# A nanobody against a DUF2249 protein from Terasakiella

The target is a DUF2249 domain-containing protein, possibly a single domain of it: MTIKANNNYPCDGKIPEGWDLPELKDRVEIKDNCVFADLTGLSAPTPMVGTLKILEQLSTEQHFEGLYPHSPIQLFPHLNENGWSWEVLEKTPKGVTLKIFKESKTA

The starting nanobody, numbered sequentially rather than by an antibody scheme, is: QVQLQESGGGLVQAGGSLRLSCKASGITVSRNYMTWYRQAPGKERELVALIMRDGKTNTVDSVKGRFTISRDNVQNTVYLEMNNLKPEDTAVYYCNAFSIGGGGDYWGQGTQVTVSS

The predicted pose of the binder on its target:
């Protein structure tokens, strides 16, 4: 499956070996420091579980971009609890693209 | 060493009930996201249910109203109560624990549930 970001920065790589995300098969792309997942078409709680598992595996240089069918408001308390920041990159009739990242502790 | 051990699987007639248990050691179930997954023959492993650290739960639509996830923090055990079982619920059921912030992602070995018509 090919998924392109709707901006000038495509994340079109493949899932690295060792990521055991069966509920997100064929939905995750990794390029450079961007991990992208198209979570449209999935029902609760799968998008949230998938997001949290991806975040567990990110390096400090990586960020996650998720395309959600609706604003994932149930996710936000879990992000706050674990020190993740987020910003909305895009809202369209298709869904909401959310960038999730962790600010450096050295600052 | 973290270990998750599922039990309670077996053969049951359609319409019947089973309760699966997942005994954890090396982690505390109330400090992790605890989930049940299942894998039917020839299919990908799929999420079934989630219990969060604060005790809130979710189930996927295909089992909503029939399956309930719960936990016992004293026994350090997570349960999946399965009611009104159908042949399509036949699968190996896996317990999974994960956390955010480097706690890991752990799996049990699975327990077989077979629902006969």

The site is largely helical. One stretch of the target presents hydrophobic M48, V49 and L52, followed by charged K53 and E56, and another contributes H78, E81 and N82. Loops carrying P45 and P22 to K25 border them.

At the start, binder L47, L50, M52 and F98 cover the hydrophobic patch, while binder Y33 lies against target L52 and hydrogen bonds to H78. In CDR3, the backbone of G101 to G104 hydrogen bonds to target E56, and D105 pairs with target K53. Binder R53, in CDR2, forms a salt bridge with target E81.

All structures and outcomes here are computed predictions, with no affinity measurements behind them. Each mutant is made from, and compared with, the best design so far, called the working design.

## CDR3 beside target K53 and E56

S99T+G101D, both in CDR3, raises predicted affinity. Binder S99 only grazes target E56, whereas T99 hydrogen bonds to it, perhaps because the extra methyl helps orient the hydroxyl. D101 keeps the backbone hydrogen bond that glycine made to E56, and binder Y37 loses its bond to target K53. The new threonine contact may explain the gain, though the two substitutions are not separated here. Both enter the working design.

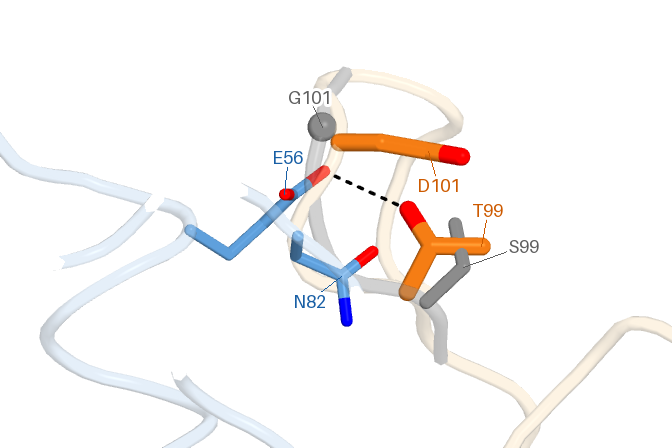
S99T+G101D near target E56 and N82, with old side chains in gray, new ones in orange and target residues in blue. Each close-up shows one of several predicted models, with close polar atoms joined by dashes; the text counts only contacts that most of the models share.

T99N is predicted to be harmful. Asparagine can donate hydrogen bonds, yet here it hardly reaches target E56, and the backbone bonds from binder D101, G102 and G103 to that glutamate also disappear. Binder Y37 regains target K53. The small hydroxyl side chain at 99 seems to help the loop settle around the carboxylate.

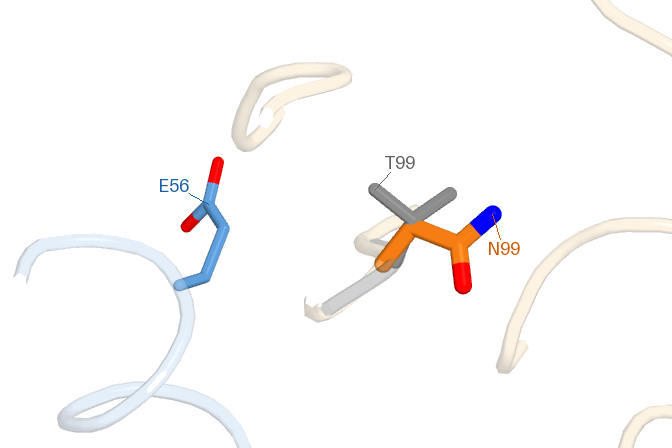
T99N beside target E56.

With G104V+D105E, further along CDR3, predicted affinity is much lower. Binder G104 gave a backbone hydrogen bond to target E56 and D105 a salt bridge to K53, but the mutant cannot be placed reliably on the target. Valine restricts the backbone, and glutamate carries the same charge on a longer arm, so either could upset the fit.

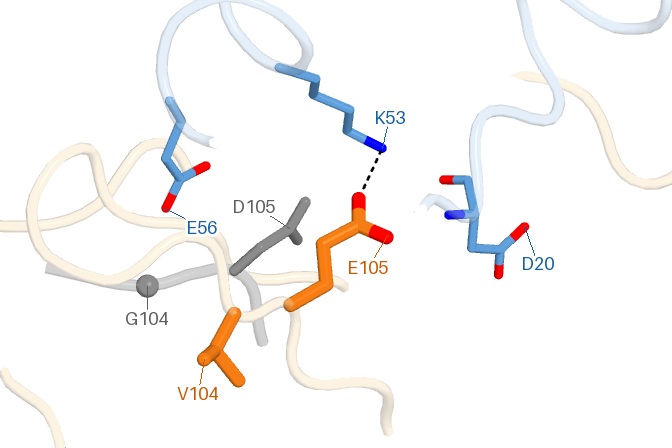
G104V+D105E with target D20, K53 and E56.

## The helical face under the CDR loops

Y33M+G102S, in CDR1 and CDR3, is predicted to be very harmful. The tyrosine packed against target L52 and H78 and hydrogen bonded to the histidine. Methionine, with neither ring nor hydroxyl, rests on target V49 instead. S102 gives up the backbone bond to target E56, binder I100 leaves target L52 and N82, and binder M52 leaves target M48. Added contacts from binder Y37 and F98 evidently do not make up for these losses.

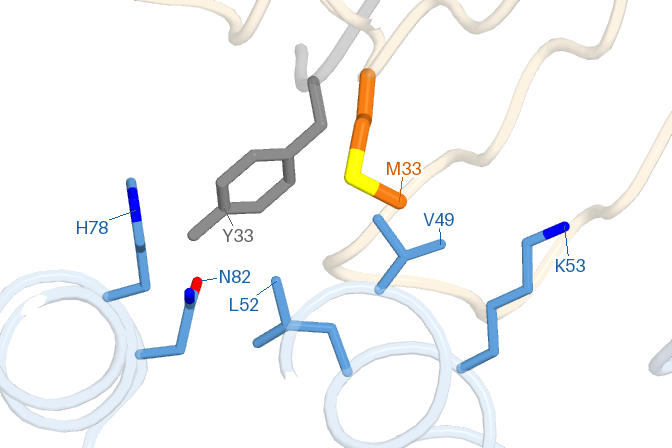
Y33M among target V49, L52, K53, H78 and N82.

Predicted affinity is lower with T99K. A lysine near target E56 looks like a ready salt bridge, but it makes only glancing contact. As with asparagine, the threonine's hydrogen bond and the backbone bonds from binder 101 to 103 are lost, while Y37 returns to target K53. Fit appears to matter more than complementary charge at this position.

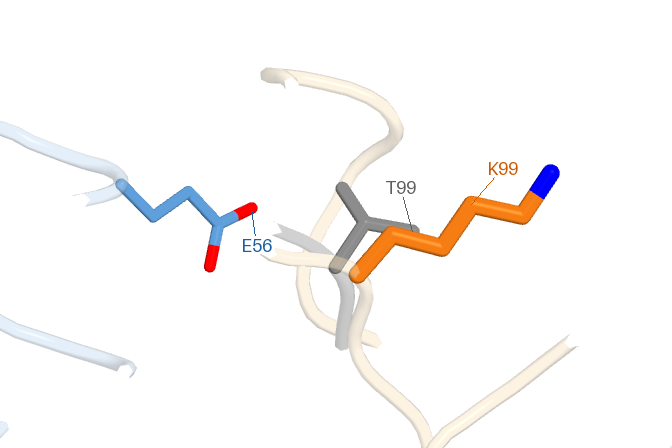
T99K beside target E56.

G102N+D105G sharply lowers predicted affinity. The pair replaces a glycine whose backbone bonded to target E56 and removes the carboxylate that paired with K53. No dependable complex emerges, so the new contacts are unknown, although the missing charge is an obvious suspect.

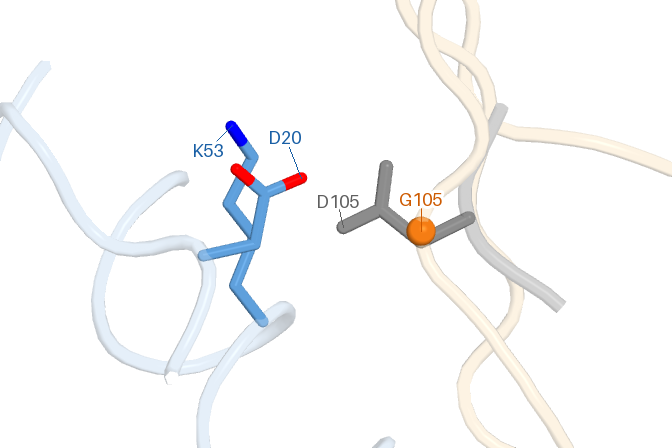
D105G with target D20 and K53.

At the same positions, G102H+D105W is also predicted to be very harmful, and the binder's placement is again uncertain. Rings now replace the glycine bonded to target E56 and the aspartate paired with K53. Tryptophan cannot form that salt bridge, and either ring might crowd the loop.

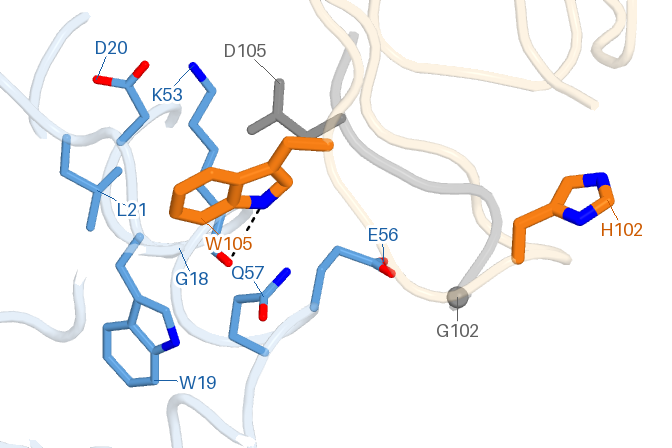
G102H+D105W near target D20, K53 and E56.

For Y33D+G102R, predicted affinity is far lower, with no trustworthy arrangement of the two proteins. Aspartate would put a charge where the tyrosine ring covered target L52 and H78, and arginine adds bulk where the glycine backbone met E56. Both Y33 mutants also change G102, so the tyrosine's own contribution remains an inference.

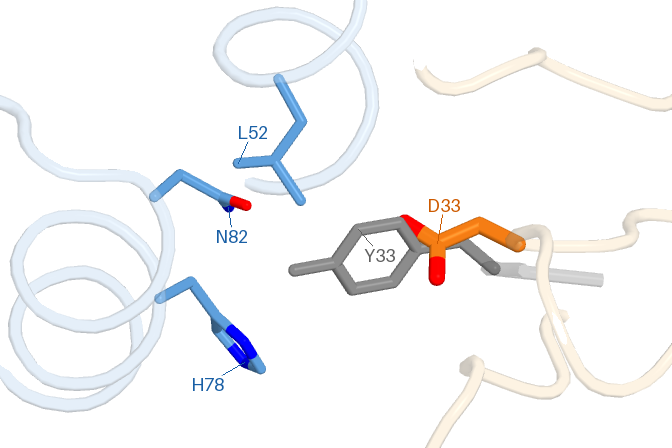
Y33D with target L52, H78 and N82.

L50F+F98E, in CDR2 and CDR3, brings a large drop in predicted affinity. Binder L50 sat against target P45 and V49, and F98 against V49, L52 and K53. The mutant has no well-defined binding mode to inspect. The larger ring at 50 may not fit, or the glutamate at 98 may pay heavily for losing its water against a hydrophobic surface.

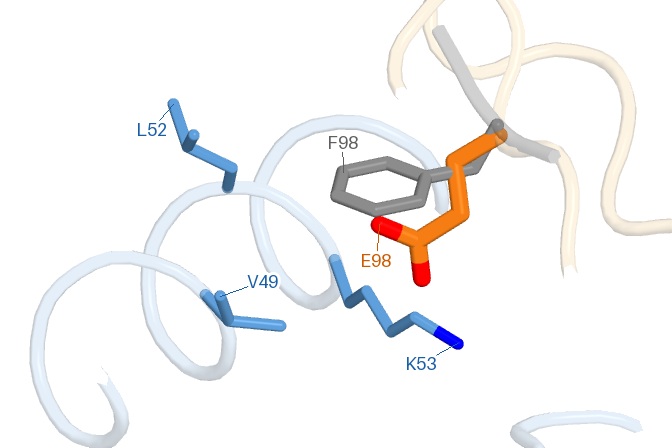
F98E near target V49, L52 and K53, with the mutant laid onto the earlier design's pose.

## CDR2 along target P45

T57S+N58D, both in CDR2, makes predicted affinity much higher. Neither threonine nor serine at 57 has a lasting contact with the target, and D58 packs against target P45 just as N58 did. Elsewhere, binder M52 loses its packing on target M48. These contacts do not explain the gain, which could involve the added charge or the loop's conformation. Both substitutions join the working design.

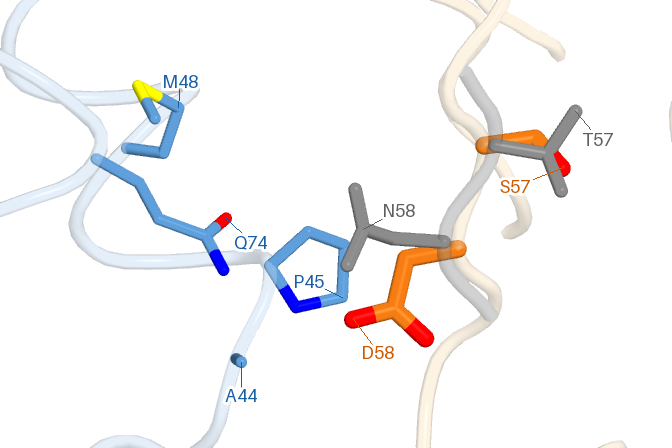
T57S+N58D near target A44, P45, M48 and Q74.

T59W+G104H, in CDR2 and CDR3, is predicted to be strongly harmful. Despite its size, W59 only brushes target A44 and P45, as threonine did, while H104 loses the glycine's backbone bond to E56. The binder's R45 salt bridge to target D20 also goes, as do the hydrogen bonds from D61 to target S43 and from T99 to E56. Binder Y37 regains target K53 and binder M52 regains M48, but the scattered losses suggest a poorer seating overall.

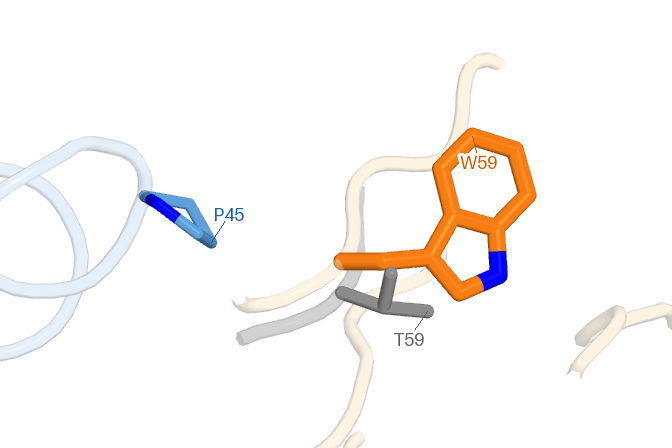
T59W beside target P45.

With M52R+D58I, predicted affinity falls steeply and the model finds no convincing complex. Binder M52 lay against target H78, and D58 against P45. Arginine brings a charge to the edge of the hydrophobic patch, while isoleucine removes one and adds a branched side chain. Either change could be responsible.

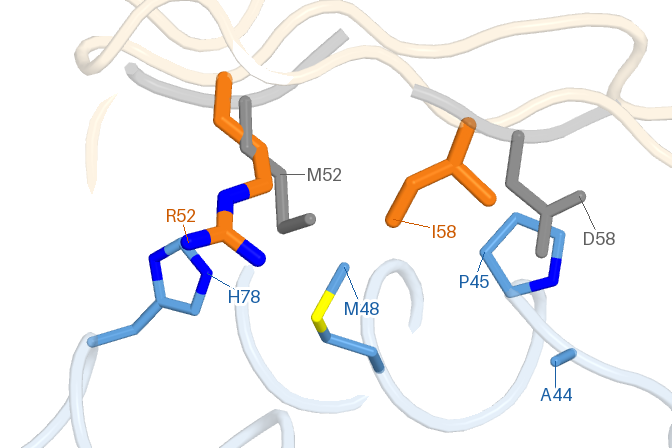
M52R+D58I with target A44, P45, M48 and H78.

## CDR1 and the CDR2 rim

T28I, in CDR1, is predicted to be harmless, leaving things about where they were. Neither side chain makes steady contact with the target, so the extra hydrophobic surface has nothing to cover. The working design keeps T28.

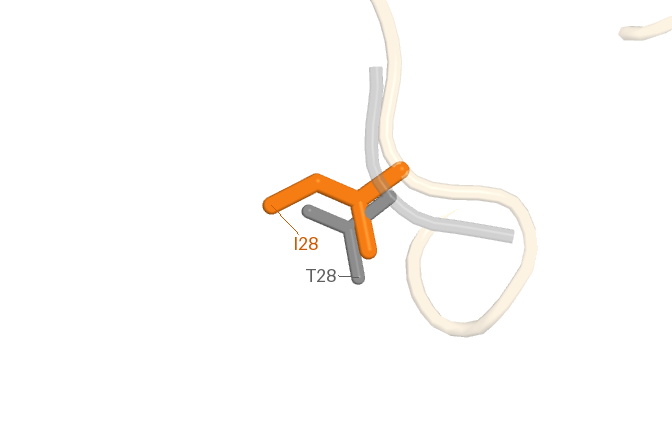
T28I, with no target residue close enough to be drawn.

R53T, in CDR2, is predicted to be helpful. Binder R53 had a salt bridge to target E81 and a hydrogen bond to N82, whereas threonine only skims H78 and E81. Binder M52 recovers its packing on target M48 and F98 gains packing on E56. Meanwhile, binder T99, I100 and D101 lose hydrogen bonds to E56, and D105 comes close to that like charge.

The contacts give no simple account of this result. An exposed salt bridge can be worth little, and the shorter side chain may let the binder settle differently. T53 is carried into the working design.

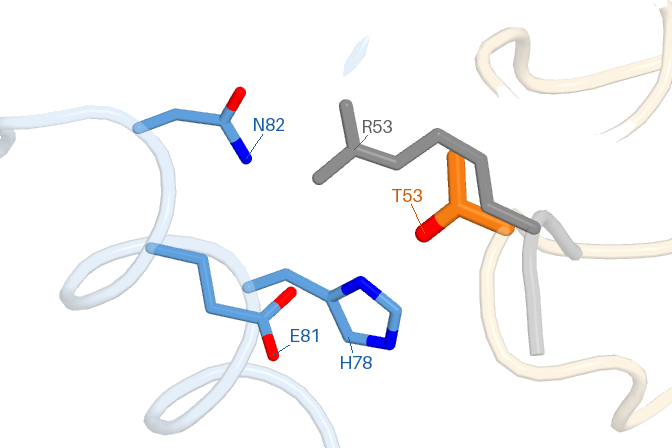
R53T near target H78, E81 and N82.

T53P+D58Q gives lower predicted affinity. Proline loses even the threonine's light contact with target H78 and E81, and it constrains the CDR2 backbone. Q58 stays against target P45 and adds a hydrogen bond to Q74. Binder T99 and D101 bond to target E56 again, though the D101 carboxylate now sits near that like charge. However, binder L50 leaves target P45, D61 loses S43 and F98 loses E56, so the new hydrogen bonds come at a cost.

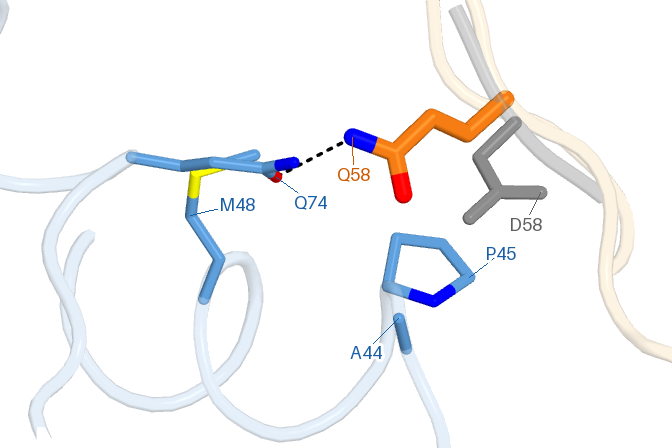
D58Q with target A44, P45, M48 and Q74.

Restoring two starting residues with D58N+D101G is predicted to be harmful. N58 packs against target P45 as the aspartate did, but G101 keeps little of D101's packing on target N82. Binder D54 gains packing on target H78. The result supports keeping the aspartates as a pair, without showing which matters more.

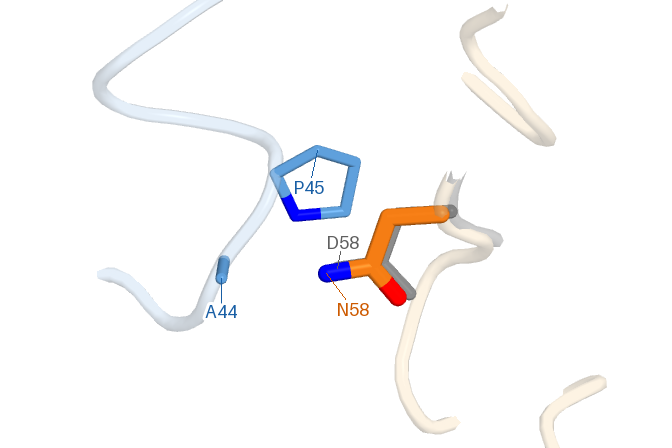
D58N beside target A44 and P45.

## The flanks of CDR3

D105P on its own leaves predicted affinity far lower. The aspartate paired with target K53 and packed against E56 despite their like charges, whereas proline has no charge and scarcely meets E56. Binder I100 also loses a backbone hydrogen bond to target W84, while Y37 picks up K53. Together with the other mutants at 105, this suggests that the short, charged side chain matters, though proline may also distort the loop.

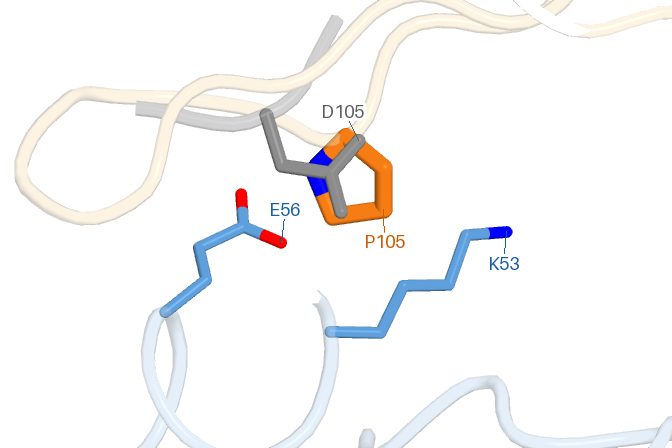
D105P with target K53 and E56.

Predicted affinity is essentially unchanged by F98T. The ring packed against target L52, K53 and E56, and threonine retains only a faint contact with E56. Binder T35 now packs on target V49 and L47 on T46, which may compensate. The ring therefore looks dispensable in this background, hinting that the trouble with L50F+F98E lay in the charge or in position 50. The working design keeps F98.

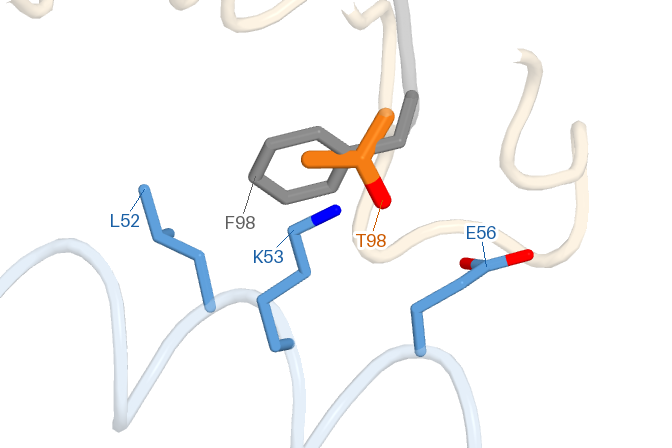
F98T near target L52, K53 and E56.

## What the target asks of a binder

The best design carries R53T+T57S+N58D+S99T+G101D, and its predicted affinity is much higher than that of the start, with a confidently modelled interface. Its sequence is: QVQLQESGGGLVQAGGSLRLSCKASGITVSRNYMTWYRQAPGKERELVALIMTDGKSDTVDSVKGRFTISRDNVQNTVYLEMNNLKPEDTAVYYCNAFTIDGGGDYWGQGTQVTVSS

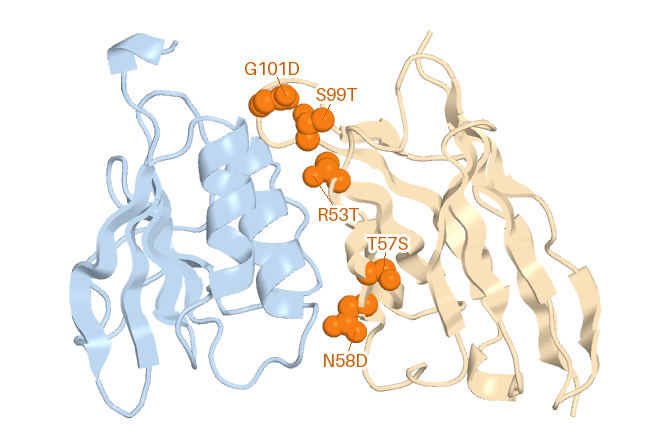
The whole final complex, with the target in pale blue, the binder in pale orange and side chains that differ from the start as orange spheres.

The predictions favor uncharged, well-fitted cover over target P45, M48, V49 and L52, supplied by binder Y33, L47, L50, M52 and I100. Y33 also hydrogen bonds to target H78, and I100 reaches L55, N82 and W84. Mutants that put a charge at binder 33, 52 or 98 all fare badly, though each carries a second substitution. Position 98 accepts either phenylalanine or threonine.

Opposite target K53, the predictions favor aspartate at binder 105, with N96 adding a hydrogen bond. Near target E56 they prefer threonine at 99 to asparagine or lysine, even though its hydrogen bond is absent from the best design. Glycines 102 and 104 are safest left alone, since every paired mutant that replaces one is predicted to be very harmful.

Around the rim, the favored combination has T53 in place of arginine, S57 with D58 near target P45, and D101 against target N82. Framework residues Y37, E44, R45 and D61 add polar contacts to target E23, K25, D20 and S43, respectively. The modelled results argue against proline at 105, against crowding the CDR3 glycine run, and against judging a substitution by one salt bridge or hydrogen bond without looking at how the rest of the binder sits.